# Side-chain swaps in a nanobody against a haemophore

The target is a haemophore haem-binding domain-containing protein from Mycobacteriaceae.

Target sequence: MGSAFAGALAAAMLCGSAGTAAAAPAGCTAADLARVSASVATDTETYLTAHSDVNEFFTSLKTMPAEQVQSSVESYMDSHPQVHDDLKKIRQPRNDLQKRCNWSSDELPD

Starting nanobody, numbered sequentially along the chain: EVQLVESGGGLVQAGGSLRLSCVASGITISNDTMAWYRQPPGNERDWVATIYKSVTNYADSVKGRFTVSRDNAKNTLYLQMNSLEPEDTATYYCWDSDNDIWGQGTLVTVSS

The predicted pose of the binder on its target:
């Protein structure tokens, strides 16, 4: 529903730099962070749907207090290194944007 | 009409065992994420164990001593508690996180 108009508009703005040697990567706005975060969430959903054991593990976390969730995830990833690597790859585009654009958080502030 | 009812609590000496039951009525819990919590006297509720399908998770303080399980035919959640310690004294609650329903609790007292 919203993907065609948002993506096209961003590309149109960047076309203004087509005739220059401008080196700075575009796409460091809050909207770009939101767009990349949405893409990562979609890819995460696809991954969890395809890997039911992983999906069941993460679903079980919703009953735990926050301090327990972190240690449980660390333990799970230590015993499932392929899952850890797969999820790291899925998250990489957001991590790359955060580094490139000097974002201190992967979420917009409330 | 929808309820979770815990039973199996009581007084037990340190080193002993108890099995708690949580019977659900008015809902089917077989596909729900279910948890046991406990509330020591004068303290907050603490997470104990979780079961969702084949996945179980335990608080560090109970790992190796407690086992959560489910009997879908009886619509019942269990908590097997072994090697009980006085620090395990609490009211134990079952929780259906999908429906956000708590039982009324069953008291476990572990004496030294």
């Amino acid at each position: 529903m919203g993907s065609a108009f948002a993506g096209a508009l961003a590309a149109a703005m960047l076309c203004g730099s087509a005739g220059t040697a401008a080196a700075a990567p575009a796409g460091c706005t809050a909207a770009d962070l939101a767009r990349v975060s949405a893409s990562v969430a979609t890819d995460t959903e696809t991954y969890l749907t395809a890997h039911s054991d992983v999906n069941e593990f993460f679903t079980s976390l919703k009953t735990m207090p926050a301090e327990q969730v972190q240690s449980s995830v660390e333990s799970y990833m230590d015993s499932h290194p392929q899952v850890h690597d797969d999820l790291k790859k899925i998250r990489q585009p957001r991590n790359d944007l955060q580094k490139r654009c000097n974002w201190s958080s992967d979420e917009l502030p409330d | 009409e929808v309820q979770l009812v815990e039973s199996g609590g009581g007084l037990v000496q340190a080193g002993g065992s108890l099995r708690l039951s949580c019977v659900a009525s008015g809902i089917t819990i077989s596909n729900d994420t279910m948890a046991w919590y406990r509330q020591p006297p004068g303290n907050e509720r603490d997470w104990v164990a979780t079961i969702y399908k084949s996945v179980t998770n335990y608080a560090d303080s109970v790992k190796g001593r407690f086992t959560v399980s489910r009997d879908n035919a009886k619509n019942t959640l269990y908590l097997q508690m072994n090697s009980l310690e006085p620090e395990d004294t609490a009211t134990y609650y079952c929780w259906d996180s999908d429906n956000d329903i708590w039982g009324q609790g069953t008291l476990v007292t572990v004496s030294s």

All structures and binding changes described here are computed predictions, not laboratory measurements.

## Round 1: Asp98→Trp

Asp98→Trp, in the binder's CDR3, is predicted to be damaging. Aspartate forms a salt bridge with target Lys62, which a neutral indole cannot replace. The variant has no reliable docked position, so its contacts are unknown. The starting design remains the template.

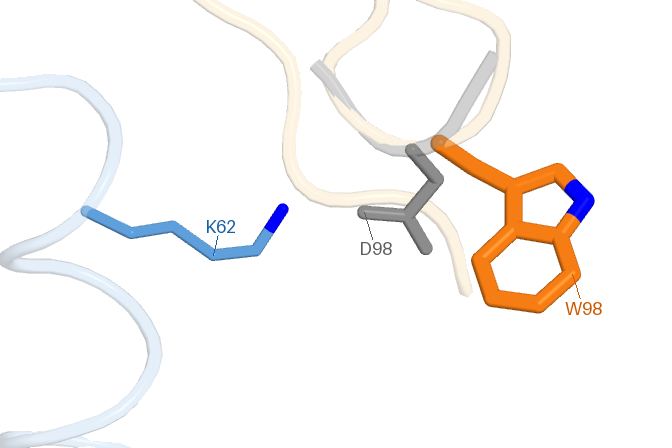
Asp98→Trp overlaid on the template's pose near Lys62, with the old side chain gray, the new one orange and target residues blue. These views use one predicted model apiece and draw its polar contacts as dashes; the text counts only contacts that most of the models share.

## Round 2: Thr33→Asn

The prediction for Thr33→Asn, in CDR1, is strongly advantageous. Threonine rests against target Lys62 and Thr63. Asparagine keeps the Thr63 contact and hydrogen-bonds to the backbone of target Thr59, suggesting that its longer polar side chain reaches a partner that threonine misses. Binder Tyr52 also gains contact with target Ser60, while binder Ser97 loses a hydrogen bond to Lys62. This variant becomes the template.

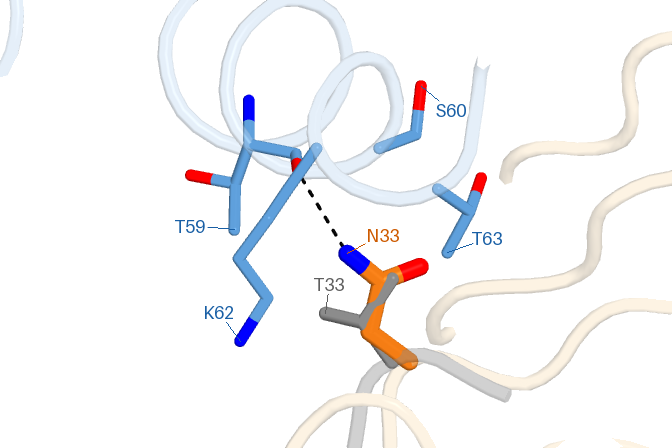
Thr33→Asn with target Thr59, Ser60, Lys62 and Thr63.

## Round 3: Thr50→Ser + Val55→Trp

Together, the CDR2 swaps Thr50→Ser + Val55→Trp are predicted to be advantageous. Serine keeps threonine's hydrogen bond to target Thr63 but gives up its packing on Ser60 and Thr63. Tryptophan covers target Glu56 and Phe57, as valine does, and extends to Ser60 and Tyr76. Binder Asn33 gains a hydrogen bond to Thr63, and binder Asn57 loses one to Ser60.

A broad ring plausibly suits this partly aromatic surface, although the round cannot separate the swaps. Both enter the template.

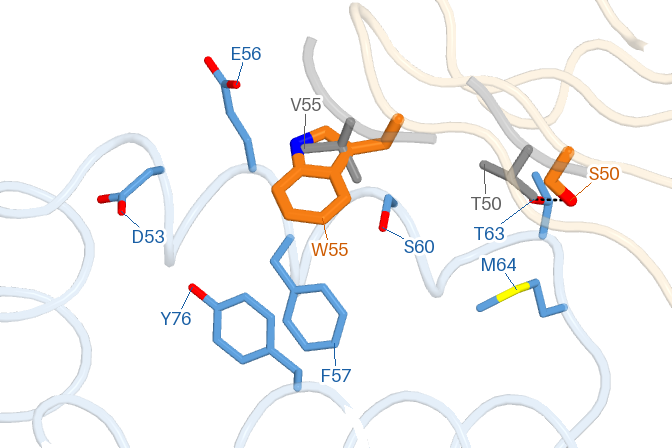
Thr50→Ser + Val55→Trp with target Glu56, Phe57, Ser60, Thr63 and Tyr76.

## Round 4: Asp98→Tyr

Asp98→Tyr is predicted to be severely damaging. The salt bridge to target Lys62 gives way to a glancing contact, and new packing between binder Asn33 and target Ser60 does not compensate. As in round 1, an aromatic ring seems a poor substitute for the negative charge. The template keeps Asp98.

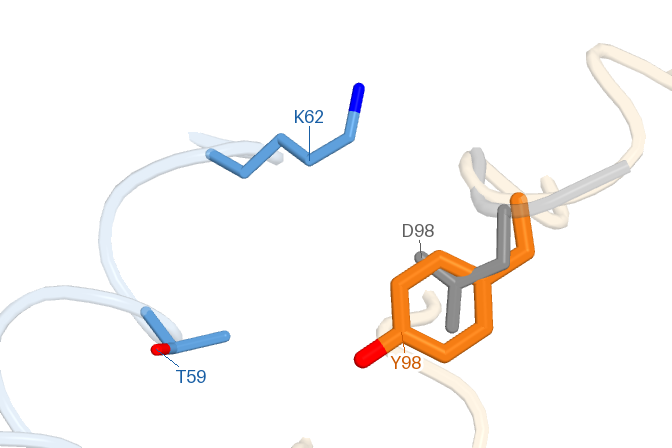
Asp98→Tyr with target Thr59 and Lys62.

## Round 5: Tyr58→Trp + Trp95→Phe

Tyr58→Trp + Trp95→Phe, in CDR2 and CDR3 respectively, comes out as damaging in the prediction. Either ring at binder position 58 only grazes target Gln68. At position 95, the smaller phenylalanine cannot sustain tryptophan's contact with target Thr63, and binder Asn33 stops packing there too. The looser fit around Thr63 is the likelier cause, and neither swap is kept.

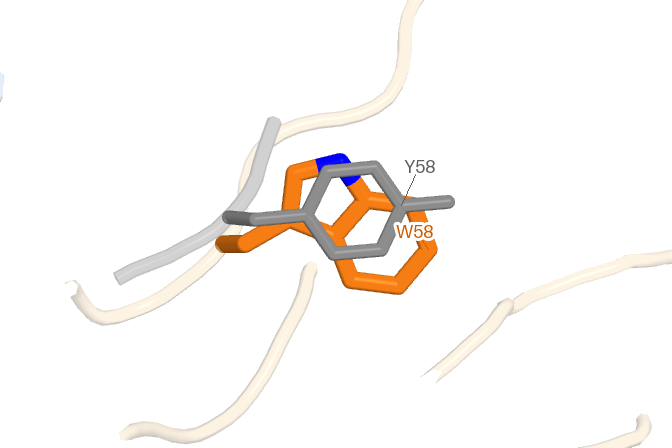
Tyr58→Trp, with no target residue near enough to be drawn.

## Round 6: Asn33→Val

A damaging effect is predicted for Asn33→Val. Valine lies against target Thr59, Lys62 and Thr63, but its hydrocarbon side chain cannot make asparagine's hydrogen bonds to Thr63 and the Thr59 backbone. Although binder Asn57 regains its bond to target Ser60, the result supports round 2: this site appears to reward a well-placed polar group over packing alone. Asn33 stays.

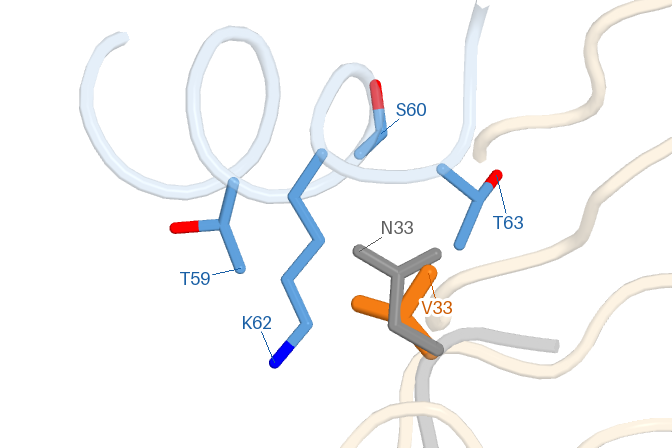
Asn33→Val with target Thr59, Ser60, Lys62 and Thr63.

## Round 7: Tyr52→Leu + Lys53→Gln

The CDR2 pair Tyr52→Leu + Lys53→Gln is predicted to be highly damaging. In the template, the tyrosine lies across Glu56, Thr59 and Ser60 on a target helix, and the lysine forms a salt bridge with Glu56. The variant cannot be placed with confidence. Losing the ring, the charge or both could be responsible, and the template is unchanged.

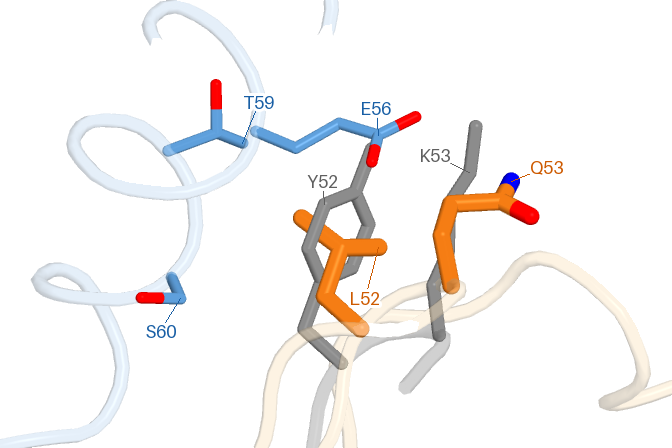
Tyr52→Leu + Lys53→Gln with target Glu56, Thr59 and Ser60.

## Round 8: Trp55→Glu

For Trp55→Glu, the predicted effect is severely damaging. Glutamate touches only target Ser60, abandoning Glu56, Phe57 and Tyr76, and binder Asn33 loses its hydrogen bond to target Thr63. Besides removing a broad packing surface, the swap puts a negative charge near target Asp53 and Glu56, which probably repel it. The template retains Trp55.

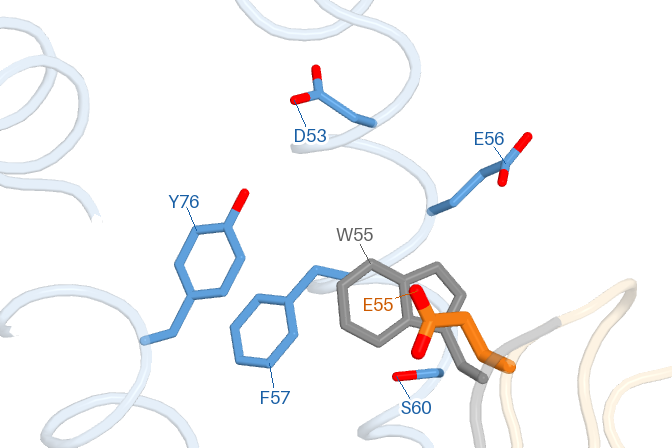
Trp55→Glu with target Asp53, Glu56, Phe57, Ser60 and Tyr76.

## Round 9: Asn33→His + Lys53→Gly

Asn33→His + Lys53→Gly is also predicted to be strongly damaging. No dependable binding geometry emerges. Histidine may fit poorly where asparagine bonds to target Thr59 and Thr63, while glycine removes the salt bridge to target Glu56 and may loosen CDR2. Both swaps are discarded.

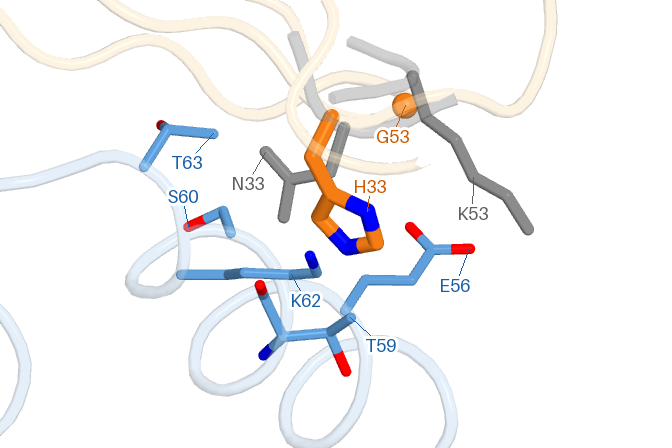
Asn33→His + Lys53→Gly with target Glu56, Thr59, Ser60, Lys62 and Thr63.

## Round 10: Met34→Thr + Tyr52→His

Prediction marks Met34→Thr + Tyr52→His as very damaging. The contacts do not explain why: CDR1 position 34 hardly meets target Thr63 with either side chain, and histidine touches target Glu56, Thr59 and Ser60 just as tyrosine does. Position 34 usually faces a nanobody's core, so poorer internal packing is one possibility. The template stands.

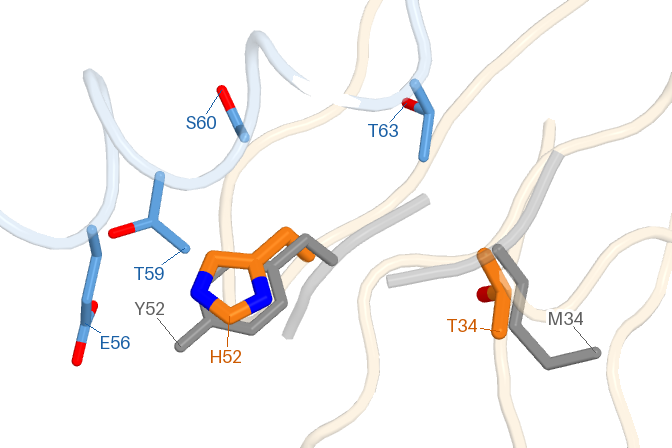
Met34→Thr + Tyr52→His with target Glu56, Thr59, Ser60 and Thr63.

## Round 11: Asn33→Asp + Ser50→Tyr

Asn33→Asp + Ser50→Tyr is expected to be severely damaging. The variant's placement is uncertain, so any explanation rests on the template. Aspartate lacks the amide that can donate a hydrogen bond to the target's Thr59 backbone, and tyrosine may be too bulky where serine bonds to target Thr63. Neither is carried forward.

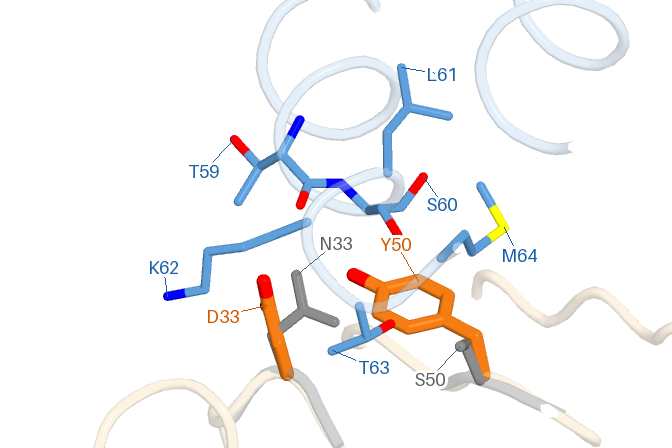
Asn33→Asp + Ser50→Tyr overlaid on the template's pose, with target residues Thr59 through Met64.

## Round 12: Ser50→His + Tyr52→Asp

With Ser50→His + Tyr52→Asp, the prediction is again strongly damaging. No trustworthy complex is found. Histidine may crowd the space beside target Thr63, while aspartate replaces a ring lying on the target helix with a negative charge near Glu56. The template keeps Ser50 and Tyr52.

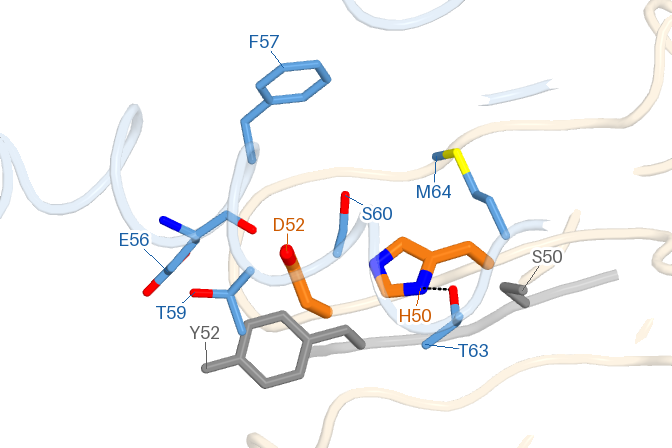
Ser50→His + Tyr52→Asp with target Glu56, Thr59, Ser60 and Thr63.

## Round 13: Lys53→Arg + Asn57→His

Lys53→Arg + Asn57→His, both in CDR2, is predicted to be advantageous. Arginine preserves lysine's packing and salt bridge with target Glu56. Histidine keeps asparagine's contact with target Met64 and adds packing and a hydrogen bond at Ser60, though binder Asn33 loses its bond to target Thr63.

An imidazole can both pack and hydrogen-bond, which may suit this mixed surface, but arginine could also contribute. The pair joins the template.

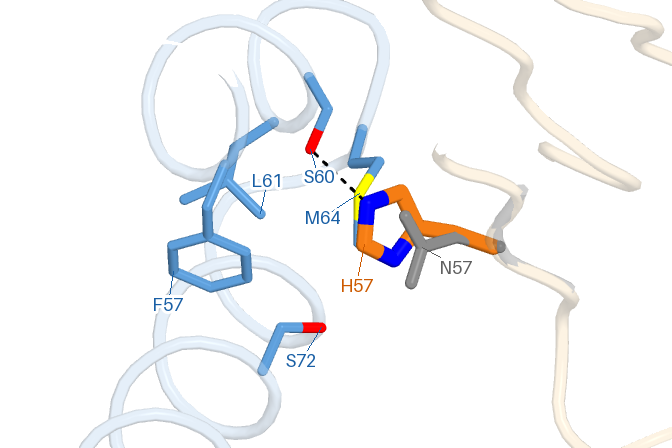
Asn57→His with target Phe57, Ser60, Leu61, Met64 and Ser72.

## Round 14: Ser50→Asn + Ser97→Arg

The computed effect of Ser50→Asn + Ser97→Arg is highly damaging. Asparagine trades serine's hydrogen bond to target Thr63 for packing there and a bond to the target's Ser60 backbone. In CDR3, arginine lies against target Lys62 and Thr63, replacing Ser97's backbone hydrogen bond to Lys62. Binder Asp98 also loses its salt bridge, perhaps because the new positive charge competes with Lys62. Both swaps are dropped.

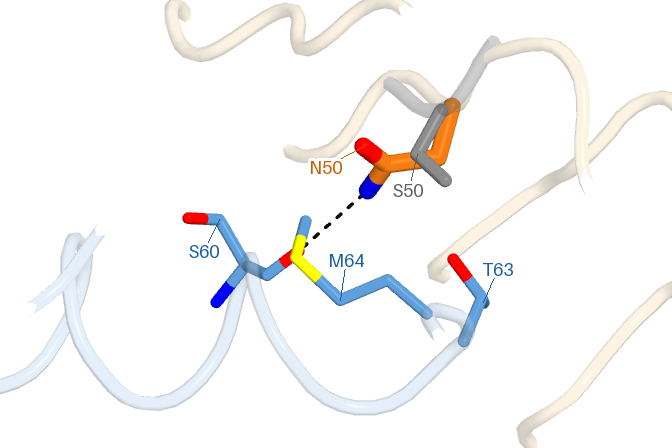
Ser50→Asn with target Ser60, Thr63 and Met64.

## Round 15: Trp55→Lys

Trp55→Lys is predicted to be damaging. Lysine still lies along target Glu56, Phe57 and Ser60 but no longer reaches Tyr76, while binder His57 picks up contact with Phe57. The penalty is milder than glutamate's on an earlier template, consistent with the acidic surroundings, yet a flexible chain apparently cannot replace the indole. Trp55 remains.

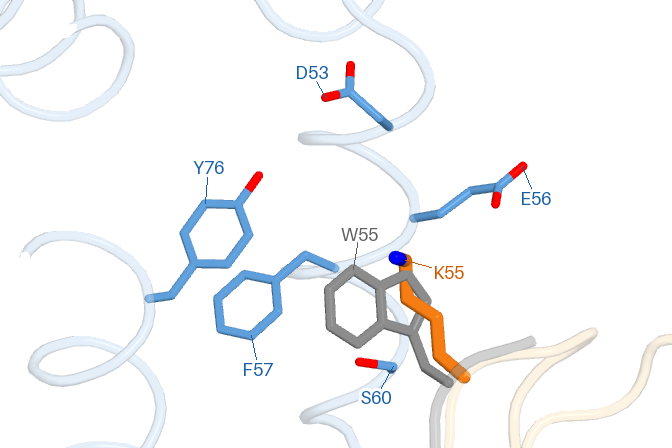
Trp55→Lys with target Asp53, Glu56, Phe57, Ser60 and Tyr76.

## Round 16: Asn33→Asp + Tyr52→Ile

A severely damaging result is predicted for Asn33→Asp + Tyr52→Ile. The variant has no credible docked arrangement. It removes both the amide that bonds to target Thr59 and the ring spanning target Glu56, Thr59 and Ser60, and either loss could matter. The template is unchanged.

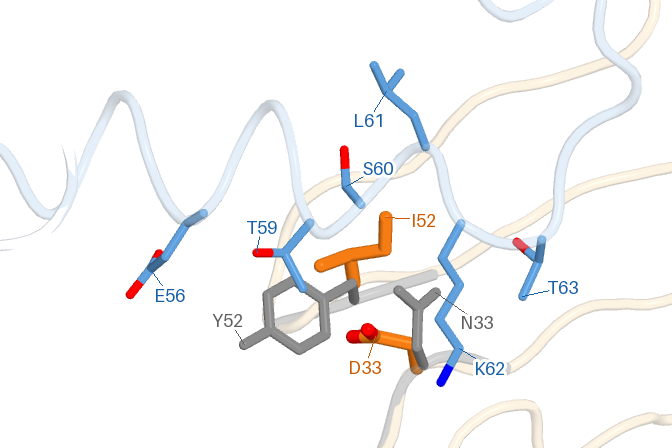
Asn33→Asp + Tyr52→Ile overlaid on the template's pose, with target Glu56, Thr59, Ser60, Lys62 and Thr63.

## The resulting design

The best design is the template from round 13, carrying Thr33→Asn + Thr50→Ser + Lys53→Arg + Val55→Trp + Asn57→His. Together these swaps are predicted to be strongly advantageous over the start, although the modelled interface is only moderately certain.

Final sequence: EVQLVESGGGLVQAGGSLRLSCVASGITISNDNMAWYRQPPGNERDWVASIYRSWTHYADSVKGRFTVSRDNAKNTLYLQMNSLEPEDTATYYCWDSDNDIWGQGTLVTVSS

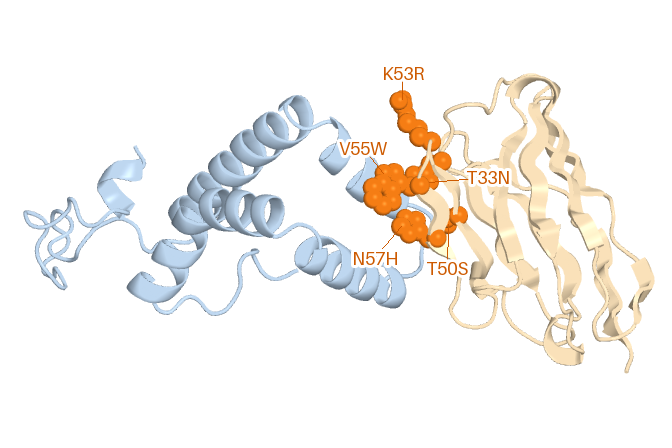
The final complex, with the target pale blue, the binder pale orange and side chains that differ from the start shown as orange spheres.

## What this target wants from a binder

Along the target's helical surface, the predictions favor a large aromatic at binder position 55 reaching Phe57 and Tyr76, and a hydrogen-bonding amide at 33 for the Thr59 backbone. They also favor an acid at 98 facing Lys62. Tyrosine at 52, a positive charge at 53 facing Glu56, and histidine at 57 beside Ser60 and Met64 belong to the preferred set, although these positions are only changed in pairs.

Around the target's Thr63–Pro65 loop, the favored design has a small hydroxyl side chain at 50 and tryptophan at 95, again on evidence from paired swaps. Binder Ala35, Tyr37 and Trp47 also contact this loop but are untested.

The predictions argue against aromatics at 98, charged side chains at 55 and valine at 33. Less directly, they discourage aspartate or histidine at 33, larger residues at 50, replacing Tyr52, neutralizing position 53, and arginine at 97 beside target Lys62.